The target is the ribonuclease P protein component from Nautiliaceae.

Target sequence: MSGLNKKEIKDVLKKGKRFYSDNFLLYYLPSDTLKVSPIVSKKISKKAVIRNKIKRRIRYIAYNLLSNGGFAIVAKKDISEYDFEKLYEEFKKLATKIN

Starting nanobody, numbered sequentially along the chain: QVQLVESGGGLVRTGGSLRLSCAASGSTSRRLAFKWYRQAPGLQREWIATIPDRGEIRYASSVEGRFTGSRENEETVYLYLNNLEPEDTAVYYCEVYDFESDRRYWGQGTQVTVSS

This is the structural model for those sequences.
Amino acid sequence: MSGLNKKEIKDVLKKGKRFYSDNFLLYYLPSDTLKVSPIVSKKISKKAVIRNKIKRRIRYIAYNLLSNGGFAIVAKKDISEYDFEKLYEEFKKLATKIN
Amino acid sequence: QVQLVESGGGLVRTGGSLRLSCAASGSTSRRLAFKWYRQAPGLQREWIATIPDRGEIRYASSVEGRFTGSRENEETVYLYLNNLEPEDTAVYYCEVYDFESDRRYWGQGTQVTVSS
Repeated sequence: MSGLNKKEIKDVLKKGKRFYSDNFLLYYLPSDTLKVSPIVSKKISKKAVIRNKIKRRIRYIAYNLLSNGGFAIVAKKDISEYDFEKLYEEFKKLATKIN
Repeated sequence: QVQLVESGGGLVRTGGSLRLSCAASGSTSRRLAFKWYRQAPGLQREWIATIPDRGEIRYASSVEGRFTGSRENEETVYLYLNNLEPEDTAVYYCEVYDFESDRRYWGQGTQVTVSS
């Protein structure tokens, strides 16, 4: 399992440091490994296939660019069809603020 | 199901060098990211390096400049340990993340012992 469990998600949302970009809202707590939980609300899309695509894009980008920590990563928009390279570069800039 | 084998550990003197390797097998994915960790007795596991599927290799500040990662191919990565010190003594672990299955896998680890 690569993500946060229920307790860890509650903790990171309540106590975690926040980082913002146009498409992403990150909640962060320190951890000795990398744990990533994408969060995509039904307000972003009612279609599960679209929400799952957004989650896969978030996981790919996060596991490539983040070092360690517990992250809950909220999609602020339906990014399922956005230019991947632009999303990647946006997240890269965001990641530099965390460490 | 992915299986990881770390190798290349051993006993070396202070100032010595080793090459660790991590080979992943059983994955149908060409999209794998690797991480190196180490754990000394009585301490928490420490992240050392990330060899991503895409982008630059990143290192912990404690080893930057002394350790170098590389990717041989989709399934195999190395970690070159240079200028080793006794504090580098630990079991070194490889973790692979498979982007297709959304699963992490850990190896059994390889022991590195640095004598003074």

All structures and outcomes described here come from computational prediction, and none has been measured experimentally.

Candidate 1, p.Tyr97Gly/p.Phe99Ile, is predicted to be severely damaging. In the starting design, which remains the baseline, these CDR3 rings lie against target Tyr63, with Tyr97 also reaching target Ser2 and Phe99 target Tyr60. The candidate yields no reliable complex, possibly because too much of this aromatic surface is removed at once.

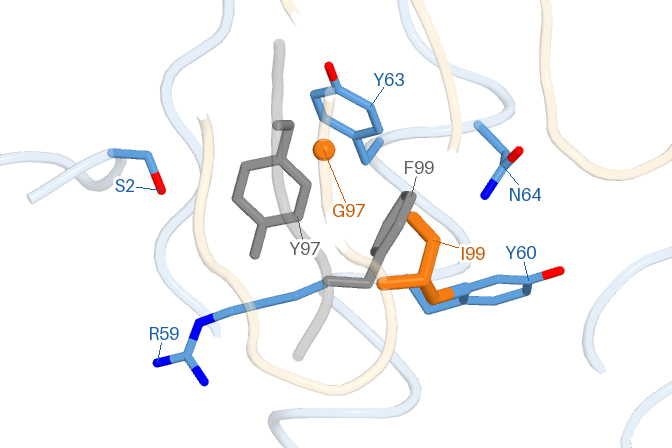
Binder changes p.Phe99Ile/p.Tyr97Gly near target Tyr60 and Tyr63, with old side chains in gray, new ones in orange and target residues in blue. Dashes in these pictures mark polar contacts in a single prediction; some don't hold up in repeat predictions, and the text doesn't count them.

Candidate 2, p.Asp53Thr/p.Tyr97Leu, is predicted to be tolerated, with no clear gain. In CDR2, Thr53 gives up the aspartate's hydrogen bond and packing with target Tyr60, but keeps the backbone bond to target Asn64 and adds a side-chain bond there. Leu97 still covers target Tyr63, so an aliphatic group can apparently serve in this setting. The baseline is unchanged.

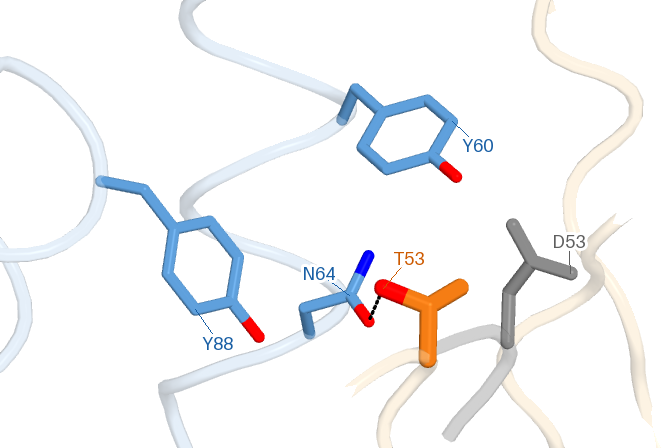
Binder change p.Asp53Thr beside target Tyr60 and Asn64.

With candidate 3, p.Asp53Asn/p.Arg54Ala/p.Tyr97Phe/p.Arg104Ile, predicted affinity falls sharply. In the baseline, CDR2 Arg54 forms a salt bridge with target Glu85 and rests on target Tyr88, while CDR3 Arg104 hydrogen-bonds to the backbone of target Leu34. Both arginines are lost, but without a dependable model no single change can be blamed.

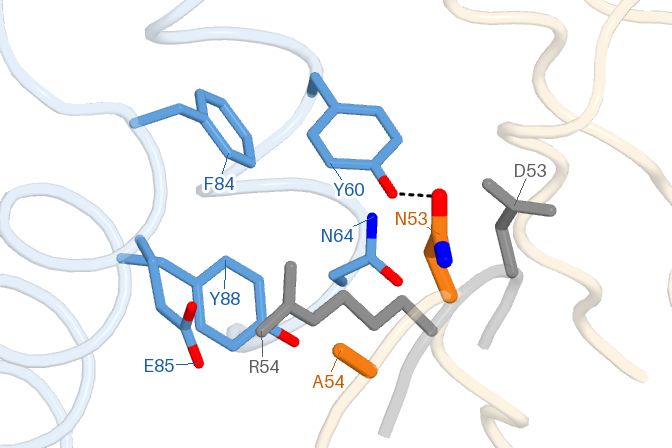
Binder changes p.Arg54Ala/p.Asp53Asn near target Tyr60, Asn64, Glu85 and Tyr88.

Candidate 4, p.Ala33Pro/p.Asp102Glu, is predicted to be advantageous and becomes the baseline. In CDR1, Ala33 had no stable contact, whereas Pro33 fits against target Tyr63 and Asn64. In CDR3, the longer Glu102 keeps the salt bridge to target Arg59, adds one to Arg56, and trades a hydrogen bond to target Ser2 for a backbone bond to Met1. Either the added packing or the wider charge pairing could account for the gain.

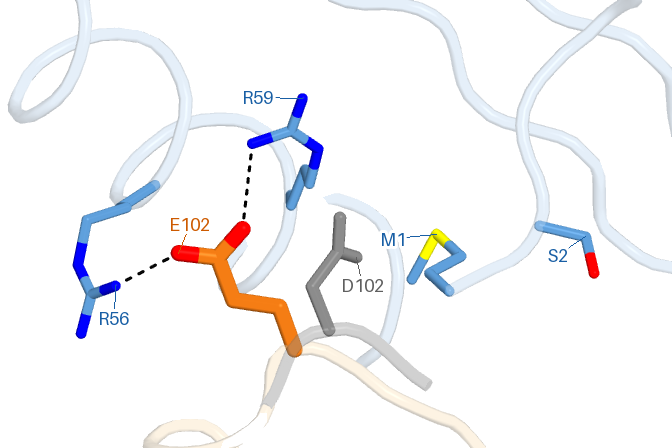
Binder change p.Asp102Glu near target Met1, Arg56 and Arg59.

Candidate 5, p.Phe34Ile/p.Pro52Lys/p.Tyr97Trp/p.Arg103Ala, is expected to hurt badly. Binder Phe34 and Arg103 only graze the target, but Pro52 in CDR2 sits against target Asn64, and Tyr97 now lies among target Met1, Tyr60 and Tyr63. Larger side chains may crowd these sites, although no credible complex emerges to show it.

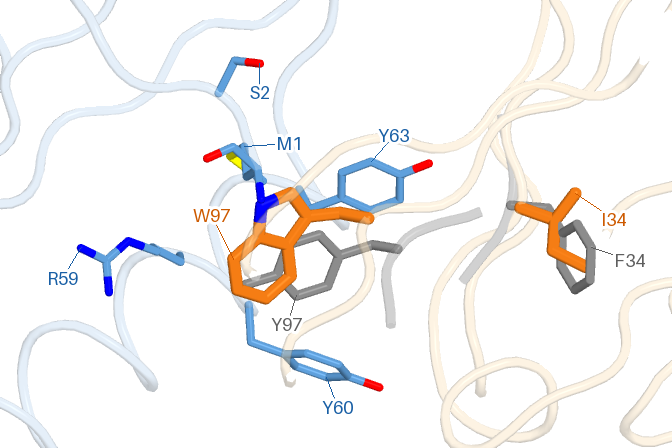
Binder changes p.Tyr97Trp/p.Phe34Ile, overlaid on the baseline pose, near target Met1, Tyr60 and Tyr63.

In candidate 6, p.Arg54Val, the modelled interaction gets weaker. Valine preserves the backbone hydrogen bond to target Tyr88 but loses the salt bridge to target Glu85 and the packing on Phe84. This isolated change suggests that the arginine's reach and positive charge are useful, and Arg54 is retained.

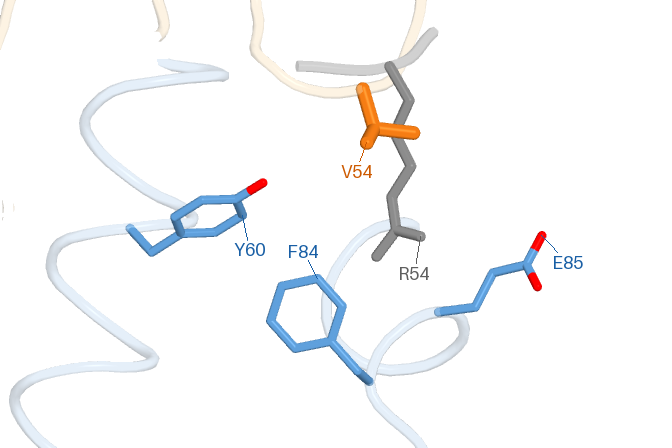
Binder change p.Arg54Val near target Phe84 and Glu85.

Candidate 7, p.Arg104Pro, is predicted to be damaging. The arginine lay against target Met1 and Tyr63 and bonded to the backbone of target Leu34, whereas proline contacts only target Ser2. Binder Glu95 also loses its hydrogen bonds to Tyr63. In this baseline, the new contact apparently does not offset those losses.

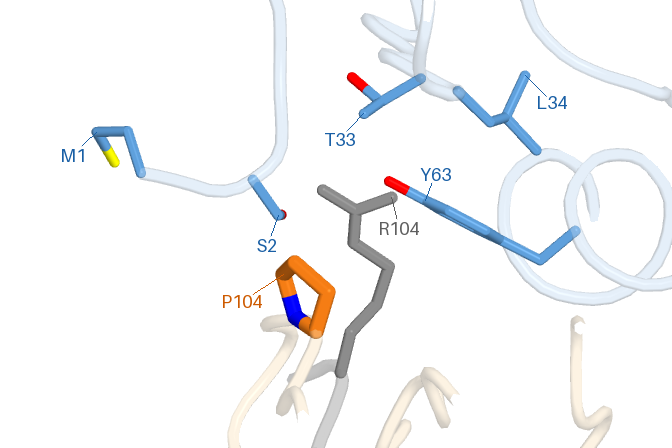
Binder change p.Arg104Pro near target Met1, Ser2, Leu34 and Tyr63.

For candidate 8, p.Phe34Tyr/p.Tyr97Lys, predicted affinity drops steeply and no trustworthy pose is found. Lys97 replaces a ring that packed among target Met1, Tyr60 and Tyr63 with a positive charge close to target Arg59. That mismatch is a plausible cause, though the added hydroxyl at binder position 34 may contribute.

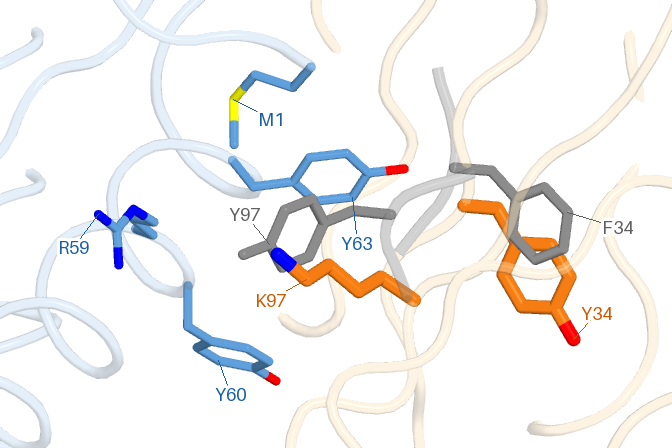
Binder changes p.Tyr97Lys/p.Phe34Tyr near target Arg59, Tyr60 and Tyr63.

Candidate 9, p.Arg31Asp, is expected to hurt. Arg31 in CDR1 only brushes target Tyr60, and aspartate makes no lasting contact. Elsewhere, binder Lys35 and Glu95 lose interactions with target Tyr63, so the effect may be indirect. The local contacts do not explain it.

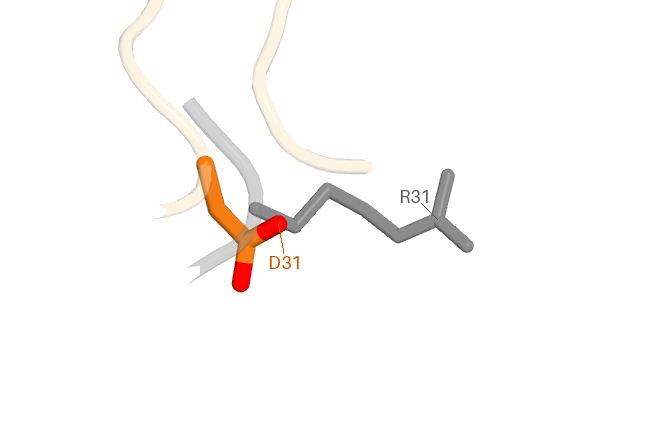
Binder change p.Arg31Asp, with no target residue close enough to be drawn.

The modelled interaction weakens in candidate 10, p.Glu56Asp/p.Arg58Gln/p.Val96Leu/p.Arg104Asp. Binder positions 56 and 96 have little or no target contact before or after. In CDR2, Arg58 donated hydrogen bonds to the backbone of target Asn64 and Leu65, which the shorter glutamine scarcely reaches. Asp104 bonds to the backbone of target Met1 and Ser2 but leaves Leu34 and Tyr63. Either arginine could be what is missed.

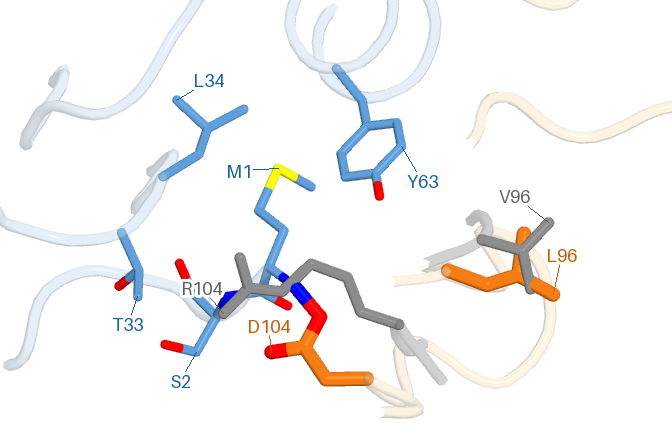
Binder changes p.Arg104Asp/p.Val96Leu near target Met1, Ser2, Leu34 and Tyr63.

Candidate 11, p.Pro33Asp/p.Arg54Lys/p.Arg58Tyr/p.Glu102Leu, is predicted to be highly damaging. It puts a charge where Pro33 met target Tyr63, replaces both CDR2 arginines, and removes the carboxylate that paired with target Arg56 and Arg59. No convincing complex forms, so these effects cannot be separated.

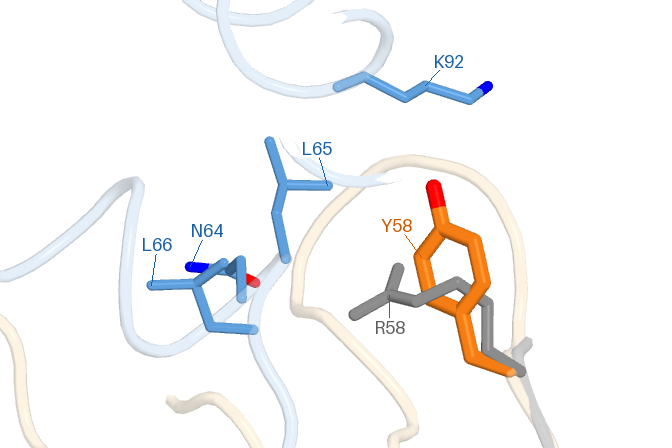
Binder change p.Arg58Tyr, overlaid on the baseline pose, near target Asn64, Leu65 and Leu66.

Predicted affinity falls with candidate 12, p.Glu56Ser/p.Val96Met. Binder position 56 stays clear of the target, and position 96 remains at the very edge of target Tyr63. Only the packing of binder Arg104 on Tyr63 disappears, which leaves the decline largely unexplained.

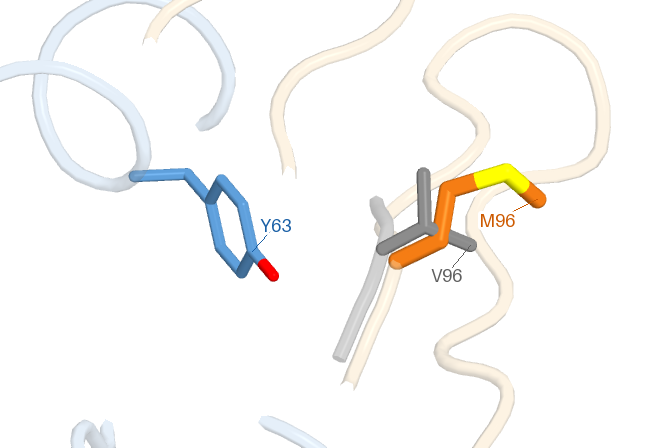
Binder change p.Val96Met near target Tyr63.

Candidate 13, p.Pro33Leu/p.Phe34Leu, is expected to hurt greatly and gives no reliable model. It removes the compact proline from target Tyr63 and Asn64 and alters its neighbour, which hardly meets the target. Binder position 34 usually faces the nanobody core, so disturbed support for CDR1 is one possible reason.

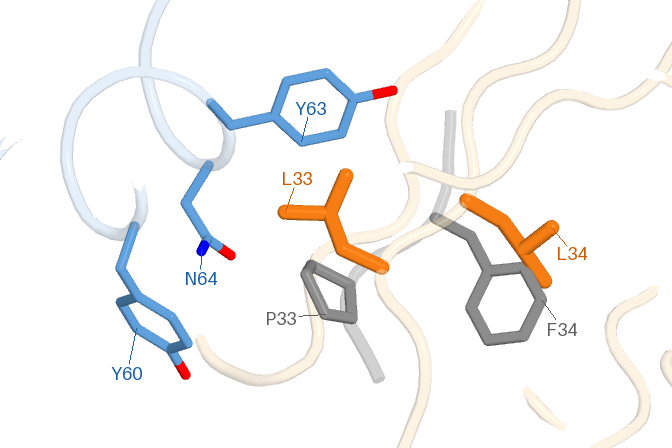
Binder changes p.Pro33Leu/p.Phe34Leu near target Tyr60, Tyr63 and Asn64.

With candidate 14, p.Tyr97Phe/p.Phe99Ser/p.Glu102Asp/p.Arg104Pro, the modelled interaction gets much stronger, and this design becomes the baseline. Phe97 keeps the tyrosine's packing on target Met1, Tyr60 and Tyr63 and adds Arg59. Ser99 stays against Tyr60 and exchanges packing on target Arg56 for a backbone hydrogen bond to it, as binder Glu100 gains a similar bond. Asp102 preserves the salt bridges to Arg56 and Arg59, and Pro104 rests on Met1.

The smaller side chains may let CDR3 settle closer to the target helix. Because Pro104 alone was unfavorable and Phe97 appeared in candidate 3, the credit belongs to the combination.

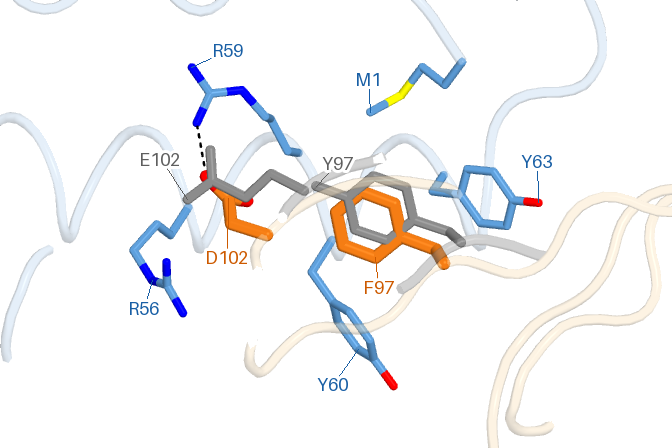
Binder changes p.Tyr97Phe/p.Glu102Asp near target Arg56, Arg59, Tyr60 and Tyr63.

Candidate 15, p.Glu95Gln, is expected to help and is adopted as the baseline. Glu95, at the base of CDR3, hydrogen-bonded to target Tyr63 and the backbone of Met1, whereas glutamine only skims Tyr63. New bonds appear elsewhere: binder Lys35 reaches the backbone of target Ser67, and framework Tyr37 reaches target Asn68 and the backbone of Leu34. Removing a charge from the interface may allow this shift toward the target loop.

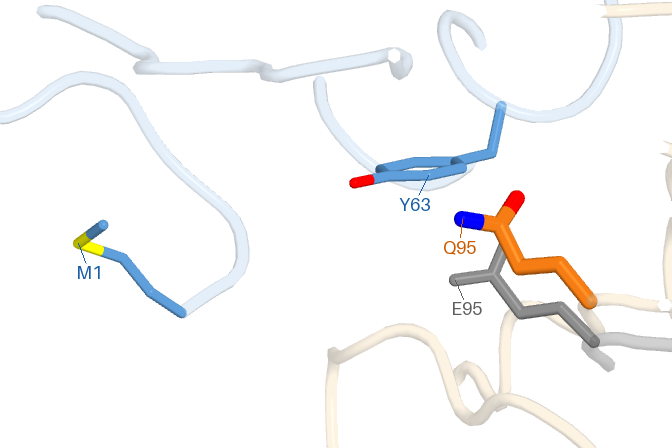
Binder change p.Glu95Gln near target Met1 and Tyr63.

Candidate 16, p.Pro52Lys/p.Asp53Glu/p.Arg54Thr/p.Glu100Asn, causes a large fall in predicted affinity. It rewrites the CDR2 stretch that engages target Tyr60, Asn64, Glu85 and Tyr88, along with a CDR3 residue whose backbone bonds to target Arg56. Losing the Glu85 salt bridge probably contributes, as in candidate 6, but there is no dependable pose to inspect.

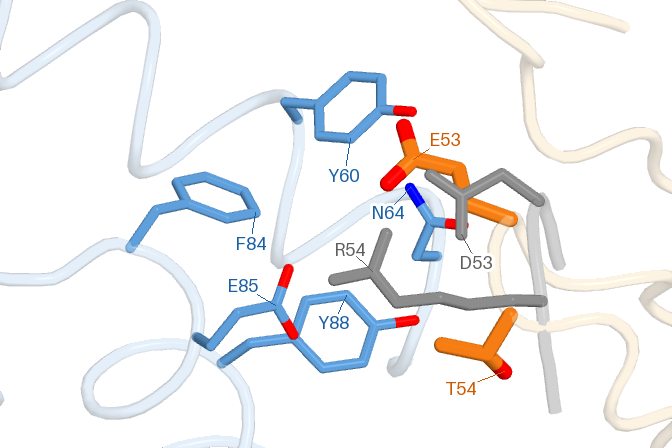
Binder changes p.Asp53Glu/p.Arg54Thr, overlaid on the baseline pose, near target Tyr60, Asn64, Glu85 and Tyr88.

Candidate 17, p.Phe97Ile, is predicted to be strongly damaging. Phenylalanine spans target Arg59, Tyr60 and Tyr63, while isoleucine keeps only Tyr63 and picks up Ser2. The backbone bond from binder Ser99 to target Arg56 also goes. The flat ring seems to suit this remodelled loop, although leucine was tolerated in the different setting of candidate 2.

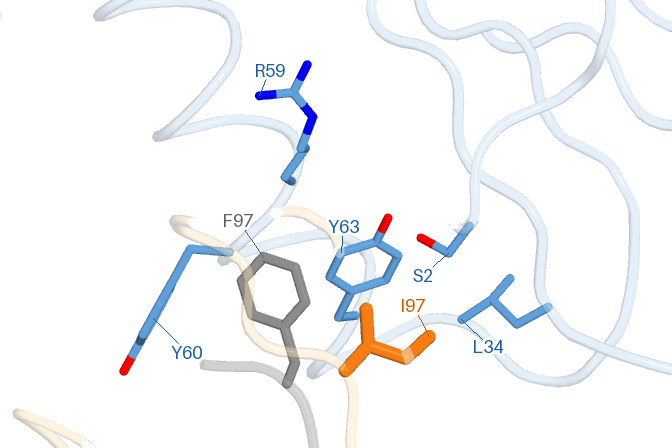
Binder change p.Phe97Ile near target Ser2, Arg59, Tyr60 and Tyr63.

In candidate 18, p.Arg58Lys/p.Asp102Glu, the modelled interaction gets weaker. Lys58 lacks the hydrogen bond that the arginine now makes to target Ser67. Glu102 keeps the salt bridge to target Arg59 but no longer packs against it, and binder Ser99 and Glu100 lose their backbone bonds to target Arg56. Glutamate was part of the gain in candidate 4, so any penalty from its length would depend on context.

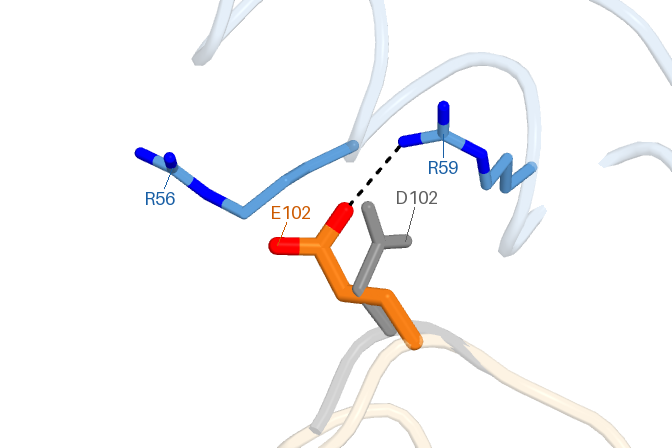
Binder change p.Asp102Glu beside target Arg56 and Arg59.

Candidate 19, p.Pro104Leu, is expected to hurt. Leucine keeps the proline's contacts with target Ser2 and Tyr63 and adds Met1. However, binder Lys35 and Gln95 now bond to Tyr63, while the bonds from binder Lys35 and Tyr37 to target Ser67, Asn68 and Leu34 vanish. This largely reverses the shift seen in candidate 15, suggesting that those bonds matter more than the extra packing.

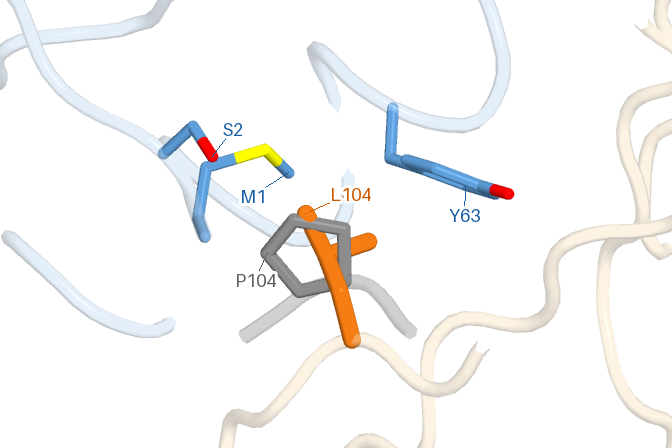
Binder change p.Pro104Leu near target Met1, Ser2 and Tyr63.

The best design overall is candidate 15, which carries p.Ala33Pro/p.Glu95Gln/p.Tyr97Phe/p.Phe99Ser/p.Arg104Pro relative to the start. Its interface is modelled with confidence, and its predicted affinity is much higher than that of the starting nanobody.

Final sequence: QVQLVESGGGLVRTGGSLRLSCAASGSTSRRLPFKWYRQAPGLQREWIATIPDRGEIRYASSVEGRFTGSRENEETVYLYLNNLEPEDTAVYYCQVFDSESDRPYWGQGTQVTVSS

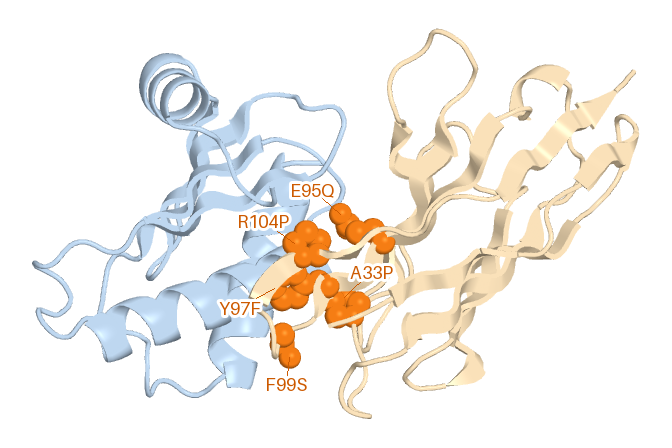
The final complex, with the target in pale blue, the binder in pale orange and side chains that differ from the start as orange spheres.

The predictions favor a binder that covers the target helix from Arg56 to Asn64. At its centre, target Tyr60 and Tyr63 are best served by phenylalanine at binder position 97, with compact Pro33 and Pro52 against Asn64 and Asp53 bonding to Tyr60. Target Arg56 and Arg59 call for an acidic residue at binder position 102 and close approach by the CDR3 backbone, found here with Ser99 and Pro104. Target Glu85 and Tyr88 favor the long, positive Arg54. The target's Leu34, Ser67 and Asn68 offer hydrogen bonds to binder Lys35, Tyr37 and Arg58, an arrangement favored by neutral glutamine at position 95.

In the models, it is best to avoid isoleucine at binder position 97, valine at 54, leucine at 104 and aspartate at 31. Combinations that replace Phe34, Pro33 or Pro52 also fare poorly, though their individual effects are unresolved. An added local contact is not by itself a predicted gain, since it can displace more useful ones across the interface.